User: The target is TsaE, a tRNA threonylcarbamoyladenosine biosynthesis protein from Paracoccaceae: MTEPSHQSNSSTKDTATFSMAVVNKAITAEIAKCLAPLLEPGDVVLLDGGLAAGKTYFIRHLVESLKTEDDISSPTYIIANIYQTQKCDVLHVDAYRLEGAQDFHNLGLETEIEESICLIEWGARVVTAFEDFMHISISLVPGHEAERRFEVSAQGPRSNSLMQQFRKDCDILWV

The starting nanobody, numbered sequentially along its chain, is: QVQLQESGGGLVQPGGSLRLSCAASGTISDYDLMGWYRQAPGKERELVASILNDDLTDYAESVEGRFTISRDNVKNTLYLQMNSLKPEDTAMYYCRDFYDDSWGQGTQVTVSS

This is the structural model for those sequences.
Amino acid sequence: MTEPSHQSNSSTKDTATFSMAVVNKAITAEIAKCLAPLLEPGDVVLLDGGLAAGKTYFIRHLVESLKTEDDISSPTYIIANIYQTQKCDVLHVDAYRLEGAQDFHNLGLETEIEESICLIEWGARVVTAFEDFMHISISLVPGHEAERRFEVSAQGPRSNSLMQQFRKDCDILWV
Amino acid sequence: QVQLQESGGGLVQPGGSLRLSCAASGTISDYDLMGWYRQAPGKERELVASILNDDLTDYAESVEGRFTISRDNVKNTLYLQMNSLKPEDTAMYYCRDFYDDSWGQGTQVTVSS
Repeated sequence: MTEPSHQSNSSTKDTATFSMAVVNKAITAEIAKCLAPLLEPGDVVLLDGGLAAGKTYFIRHLVESLKTEDDISSPTYIIANIYQTQKCDVLHVDAYRLEGAQDFHNLGLETEIEESICLIEWGARVVTAFEDFMHISISLVPGHEAERRFEVSAQGPRSNSLMQQFRKDCDILWV
Repeated sequence: QVQLQESGGGLVQPGGSLRLSCAASGTISDYDLMGWYRQAPGKERELVASILNDDLTDYAESVEGRFTISRDNVKNTLYLQMNSLKPEDTAMYYCRDFYDDSWGQGTQVTVSS
């Protein structure tokens, strides 16, 4: 694959961001299961989408595929849950009530982030808290009630590599 | 492929204000994450503000309370209102459409007495 080229204004084509149409919830669950084994402690995934988009559904299937005894639910009121899995801990954050990256820093979760896979719902509220992250936006498709559109992007060298492998490994699910 | 063009930069005194604009050549999806980055001489490019949809915003600590990101979906334009400018805000400012992986050419902001 061609390496990104450097240009004078830093405009590059170096990221392989992608979008995909996901025909139903079963495929959403399979995508989550496809991503799970690629994640390592310290990885940050920001998830966004409207109330009915399926963020928590995606997270549940992801964490369940890592094998946990914990009940998985949205941490909207308590802000953060930690799930123990056979691979590593998963830090599940709901940033809806946070007013930006400073509020996130005030939670004091720096050690947990480094030791966990971090999954953050409403992640657009806290993007500047992270230098290396993958972002997934899940949206409804007008006229197709069961269908979802996933838009995936990344910042930073680890998350760009993760995104490329995710795209490659899950290619069968949406082509 | 969306083409992005920044404008609105210039020379301003400390405490002054500027409004940056980023015009897109085509429709920007409501669900695209958009951002303003800046790069000071000798520094790495940094994300200073981001927006998803019209209302999910985030700011770097260094600009919180002074900068406001917004977008106009009718005009396909992203804005950065910069108030209370400081010399450390001097940089080339770039807009980015994360999902199209598009960047503008940048607009220079210089804050000096």

How does it sit?

Model: Every structure and outcome here is computed, with no binding measurement behind it. The binder's CDR2 lies against the target's helical stretch from Ala124 to Thr128. CDR1 touches target strand residues His135 and Ser139, while CDR3 reaches the target's Thr15, Thr17, Phe133 and Glu151. This design is the first baseline, and each round is judged against the best so far.

User: What does methionine in place of the binder's Tyr99 do?

Model: It is predicted to be beneficial and joins the baseline. This CDR3 position keeps its backbone hydrogen bond to target Thr17 and its packing against Glu151, and adds Phe18, Ser19 and Val152. A flexible, nonpolar chain may follow these strands better than a rigid ring.

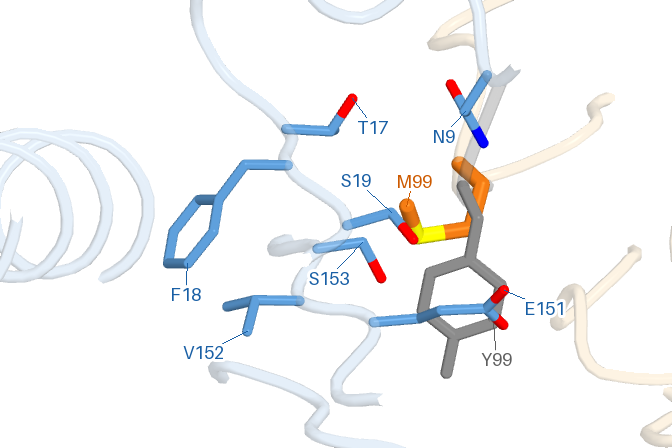
Methionine in place of Tyr99, with the old side chain gray, the new one orange and target residues, including Phe18 and Glu151, blue. Each close-up shows one of several predicted models, with close polar atoms joined by dashes; some don't hold up in repeat predictions, and the text doesn't count them.

User: And isoleucine in place of Phe98?

Model: The prediction is strongly deleterious. Phenylalanine rests against target Phe133, whereas the variant cannot be placed reliably. A branched aliphatic chain may be a poor substitute in that aromatic pairing.

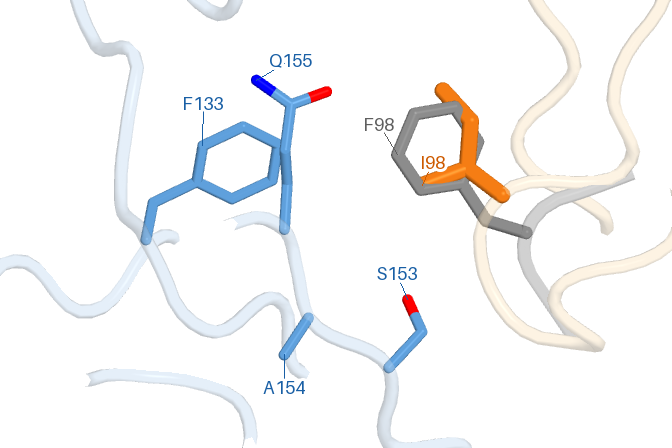
Isoleucine in place of Phe98, near target Phe133.

User: What about serine in place of Asp58, in CDR2?

Model: This is predicted to be strongly beneficial, and it is kept. Serine retains hydrogen bonds to target Val127 and Thr128, gives up one to Ala101, and trades packing against Arg125 for Val127. A small, uncharged hydroxyl probably fits this helix more comfortably than a carboxylate.

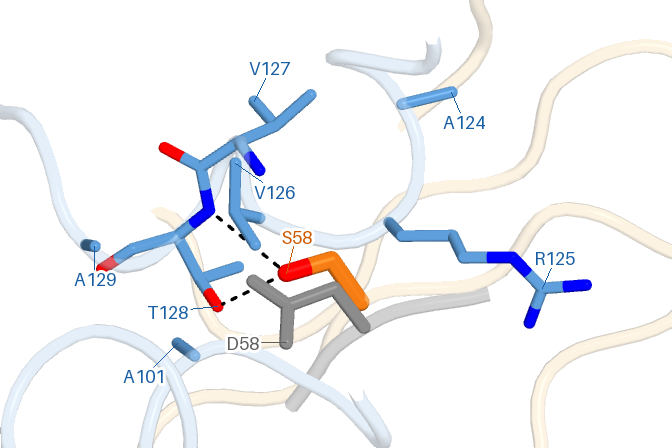
Serine in place of Asp58, beside target Val127 and Thr128.

User: Suppose glutamate goes in place of Ser58, tryptophan in place of Phe98 and serine in place of Asp100?

Model: Together they are predicted to be strongly deleterious, leaving no dependable binding arrangement. Binder Asp100 has no stable contact to lose, so crowding at the target's helix or Phe133 is plausible, but no single change can be blamed.

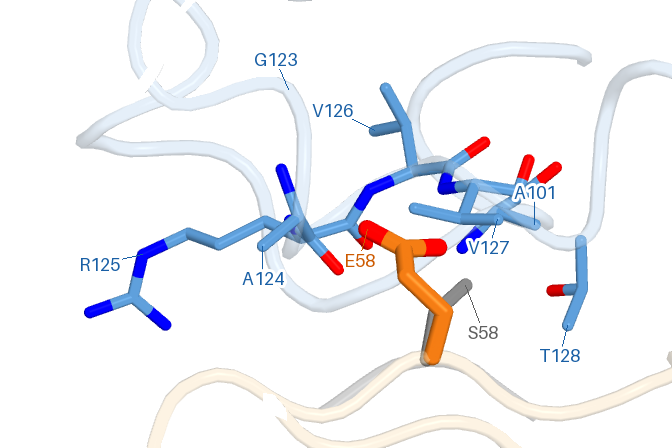
Glutamate in place of Ser58, near target Val127 and Thr128.

User: How about aspartate in place of Tyr59, glutamine in place of Arg96 and glycine in place of Ser102?

Model: This round is predicted to be strongly deleterious, with no trustworthy pose. In the baseline, Tyr59 hydrogen-bonds through its backbone to target Thr128, Arg96 bonds to the backbone of target Ala154, and Ser102 makes no lasting contact. Their effects cannot be separated here.

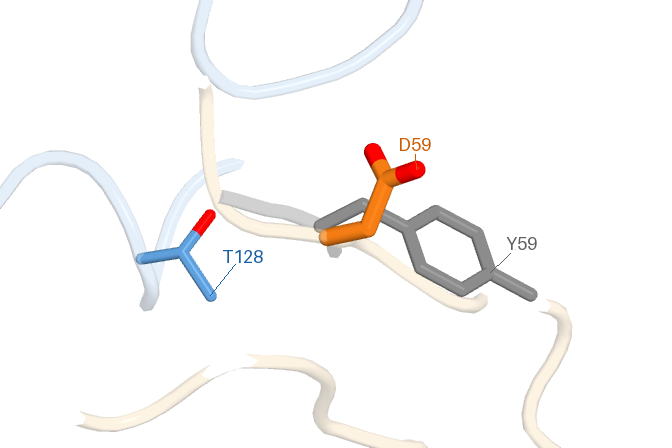
Aspartate in place of Tyr59, near target Thr128.

User: What of phenylalanine in place of Leu52, valine in place of Thr57 and histidine in place of Tyr59?

Model: The set is predicted to be beneficial, and all three CDR2 changes enter the baseline. Phe52 keeps leucine's contacts with target Asp48, Ala124 and His135, and its larger ring also reaches Ser137. Position 57 still only grazes the helix, and 59 keeps its backbone bond. Elsewhere, binder Leu33 gains target Phe133, binder Asp101 gains target Thr15, and binder Asp32 no longer sits near the like charge of target Glu151. The credit stays with the set.

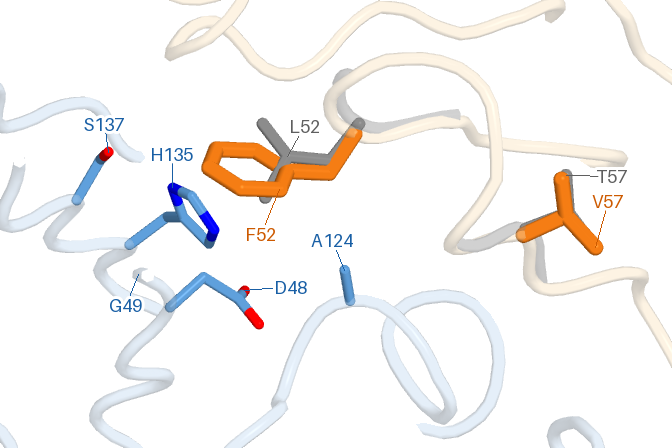
Phenylalanine in place of Leu52 and valine in place of Thr57, with target Ala124, His135 and Ser137.

User: And aspartate back in place of Ser58?

Model: That is predicted to be strongly deleterious. Aspartate regains the bond to target Ala101 but loses serine's bond to the Arg125 backbone and its packing against Val127, again suggesting a site suited to something small and neutral.

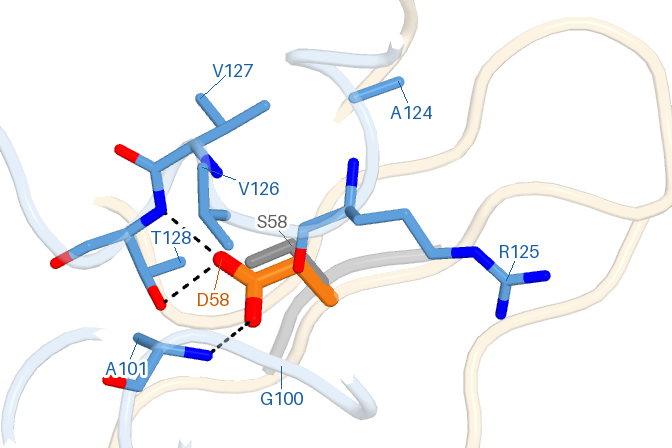
Aspartate in place of Ser58, with target Ala101, Arg125 and Val127.

User: What does phenylalanine in place of Arg96 do?

Model: A strongly deleterious effect is predicted, and no convincing complex emerges. The ring cannot donate arginine's hydrogen bond to the backbone of target Ala154, which may anchor CDR3.

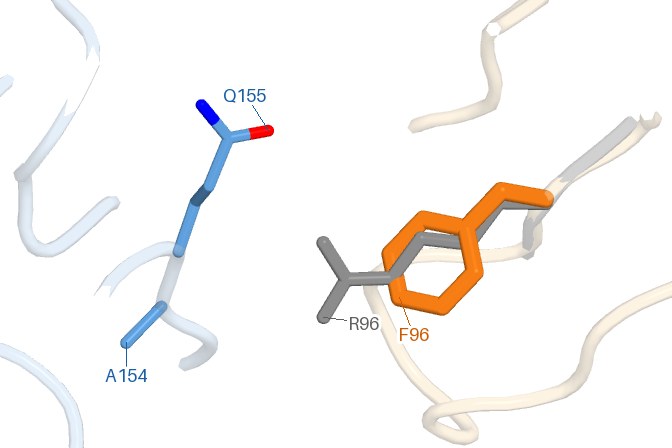
Phenylalanine in place of Arg96, near target Ala154 and Gln155.

User: What about arginine in place of Ser50, isoleucine in place of Leu56 and leucine in place of Phe98?

Model: The combination is predicted to be strongly deleterious, and its placement is uncertain. In the baseline, Ser50 touches target Val127, Leu56 meets target Trp122 and Ala124, and Phe98 meets target Phe133. Arginine's bulk, the altered branching or the missing ring could each contribute.

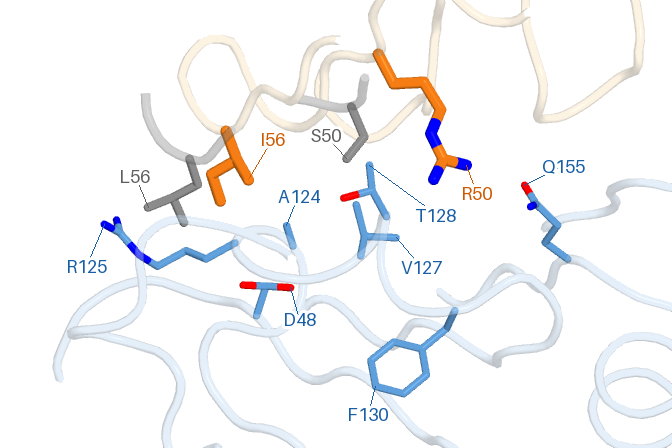
Arginine in place of Ser50 and isoleucine in place of Leu56, with target Ala124 and Val127.

User: In CDR1, how does leucine in place of Tyr31 fare?

Model: It is predicted to be deleterious. Leucine still touches target Ser139, but the backbone bond to Ser137 disappears, and binder Leu33 loses target Val127 and Phe133. Despite new contacts elsewhere, the loop may sit less well without tyrosine.

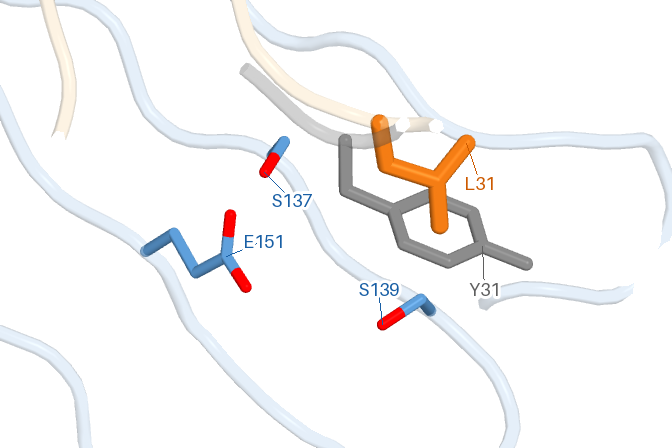
Leucine in place of Tyr31, beside target Ser137 and Ser139.

User: And asparagine in place of Ser58?

Model: The prediction is deleterious. Asparagine keeps the same hydrogen-bond partners, yet target Val127 loses its packing with binder positions 33, 50 and 58. Since asparagine is uncharged, size seems to matter as well as charge.

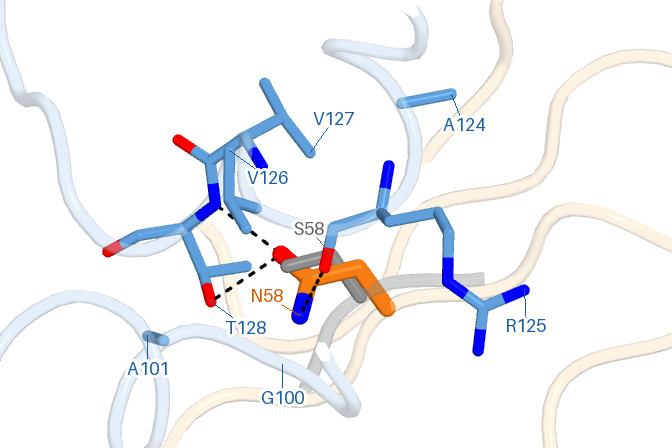
Asparagine in place of Ser58, beside target Arg125 and Val127.

User: What follows from leucine in place of Tyr31, methionine in place of Val57 and lysine in place of Met99?

Model: They are predicted to be strongly deleterious together. Lysine forms a salt bridge with target Glu151 but gives up Phe18, Ser19 and Val152. Binder Leu31 has no persistent contact, and Met57 only brushes the helix. The new charge pair apparently cannot offset the combined losses.

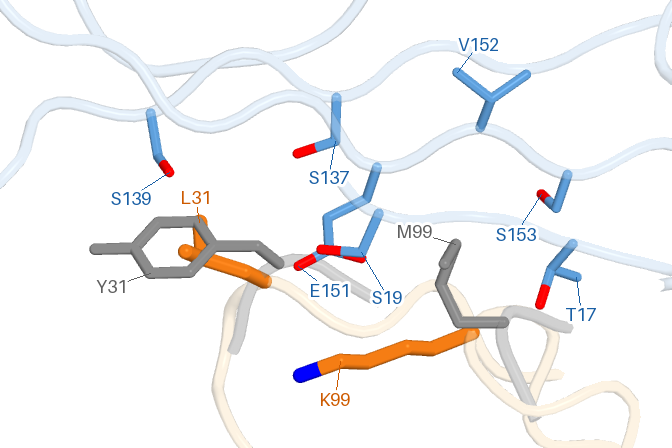
Lysine in place of Met99 and leucine in place of Tyr31, with target Ser139 and Glu151.

User: What if tyrosine returns in place of His59?

Model: That reversal is predicted to be deleterious, so histidine contributes in its own right. The backbone bond to target Thr128 survives, while binder Ser50 and Ser58 stop packing against target Val127. The effect may be indirect.

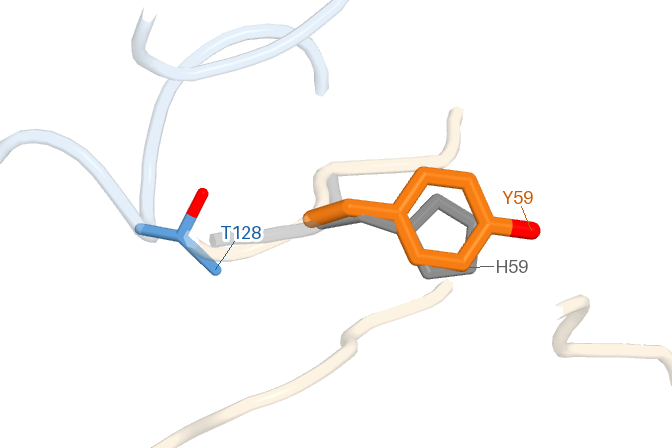
Tyrosine in place of His59, beside target Thr128.

User: How about tyrosine in place of Phe98?

Model: It is predicted to be deleterious. The ring still meets target Phe133, and contacts elsewhere are both gained and lost, so they offer no clear explanation.

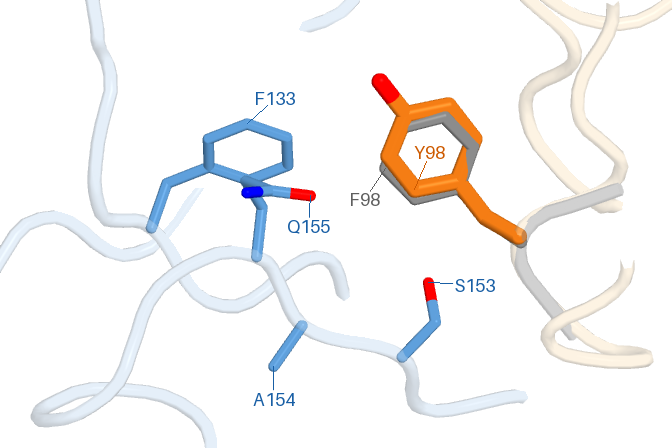
Tyrosine in place of Phe98, near target Phe133 and Gln155.

User: And alanine in place of Val57?

Model: A deleterious effect is predicted. Either residue merely skims target Ala124 and Arg125, but binder Leu33 loses target Phe133, and binder Asp101 loses its hydrogen bond to target Thr15. Valine may help by supporting the binder's own shape.

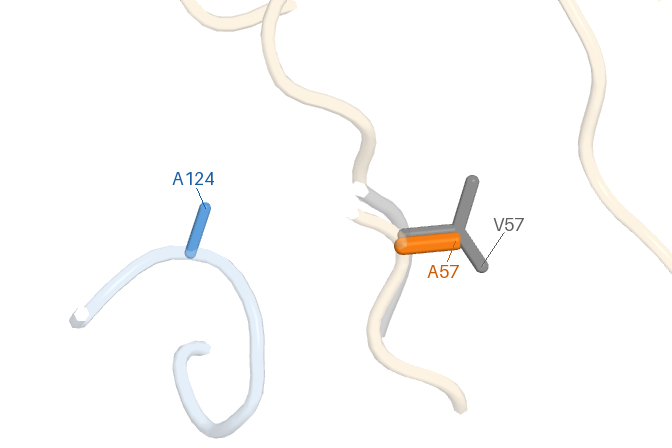
Alanine in place of Val57, near target Ala124.

User: Which design comes out best, and what does this target want?

Model: The baseline from the sixth round, carrying Phe52, Val57, Ser58, His59 and Met99, is predicted to be far better than the start, with a confidently modelled interface: QVQLQESGGGLVQPGGSLRLSCAASGTISDYDLMGWYRQAPGKERELVASIFNDDLVSHAESVEGRFTISRDNVKNTLYLQMNSLKPEDTAMYYCRDFMDDSWGQGTQVTVSS

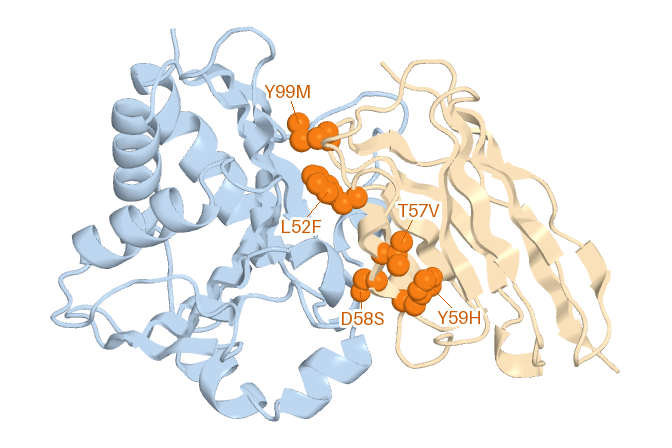
The whole final complex, with the target pale blue, the binder pale orange and side chains that differ from the start as orange spheres.

The predictions favor a small, neutral hydrogen-bonding serine at binder position 58, against target Val127 and Thr128, supported by histidine at 59 and valine at 57. Phenylalanine at 52 fits beside target His135 and Ser137, though its benefit is never isolated. Along the target's strands, they favor tyrosine at 31 by Ser139, arginine at 96 by Ala154, phenylalanine at 98 against Phe133, and flexible, nonpolar methionine at 99 by Phe18 and Val152.

They disfavor larger or acidic residues at 58, leucine at 31, alanine at 57, phenylalanine at 96, and isoleucine or tyrosine at 98. Lost packing against target Val127 or Phe133 is a recurring warning sign.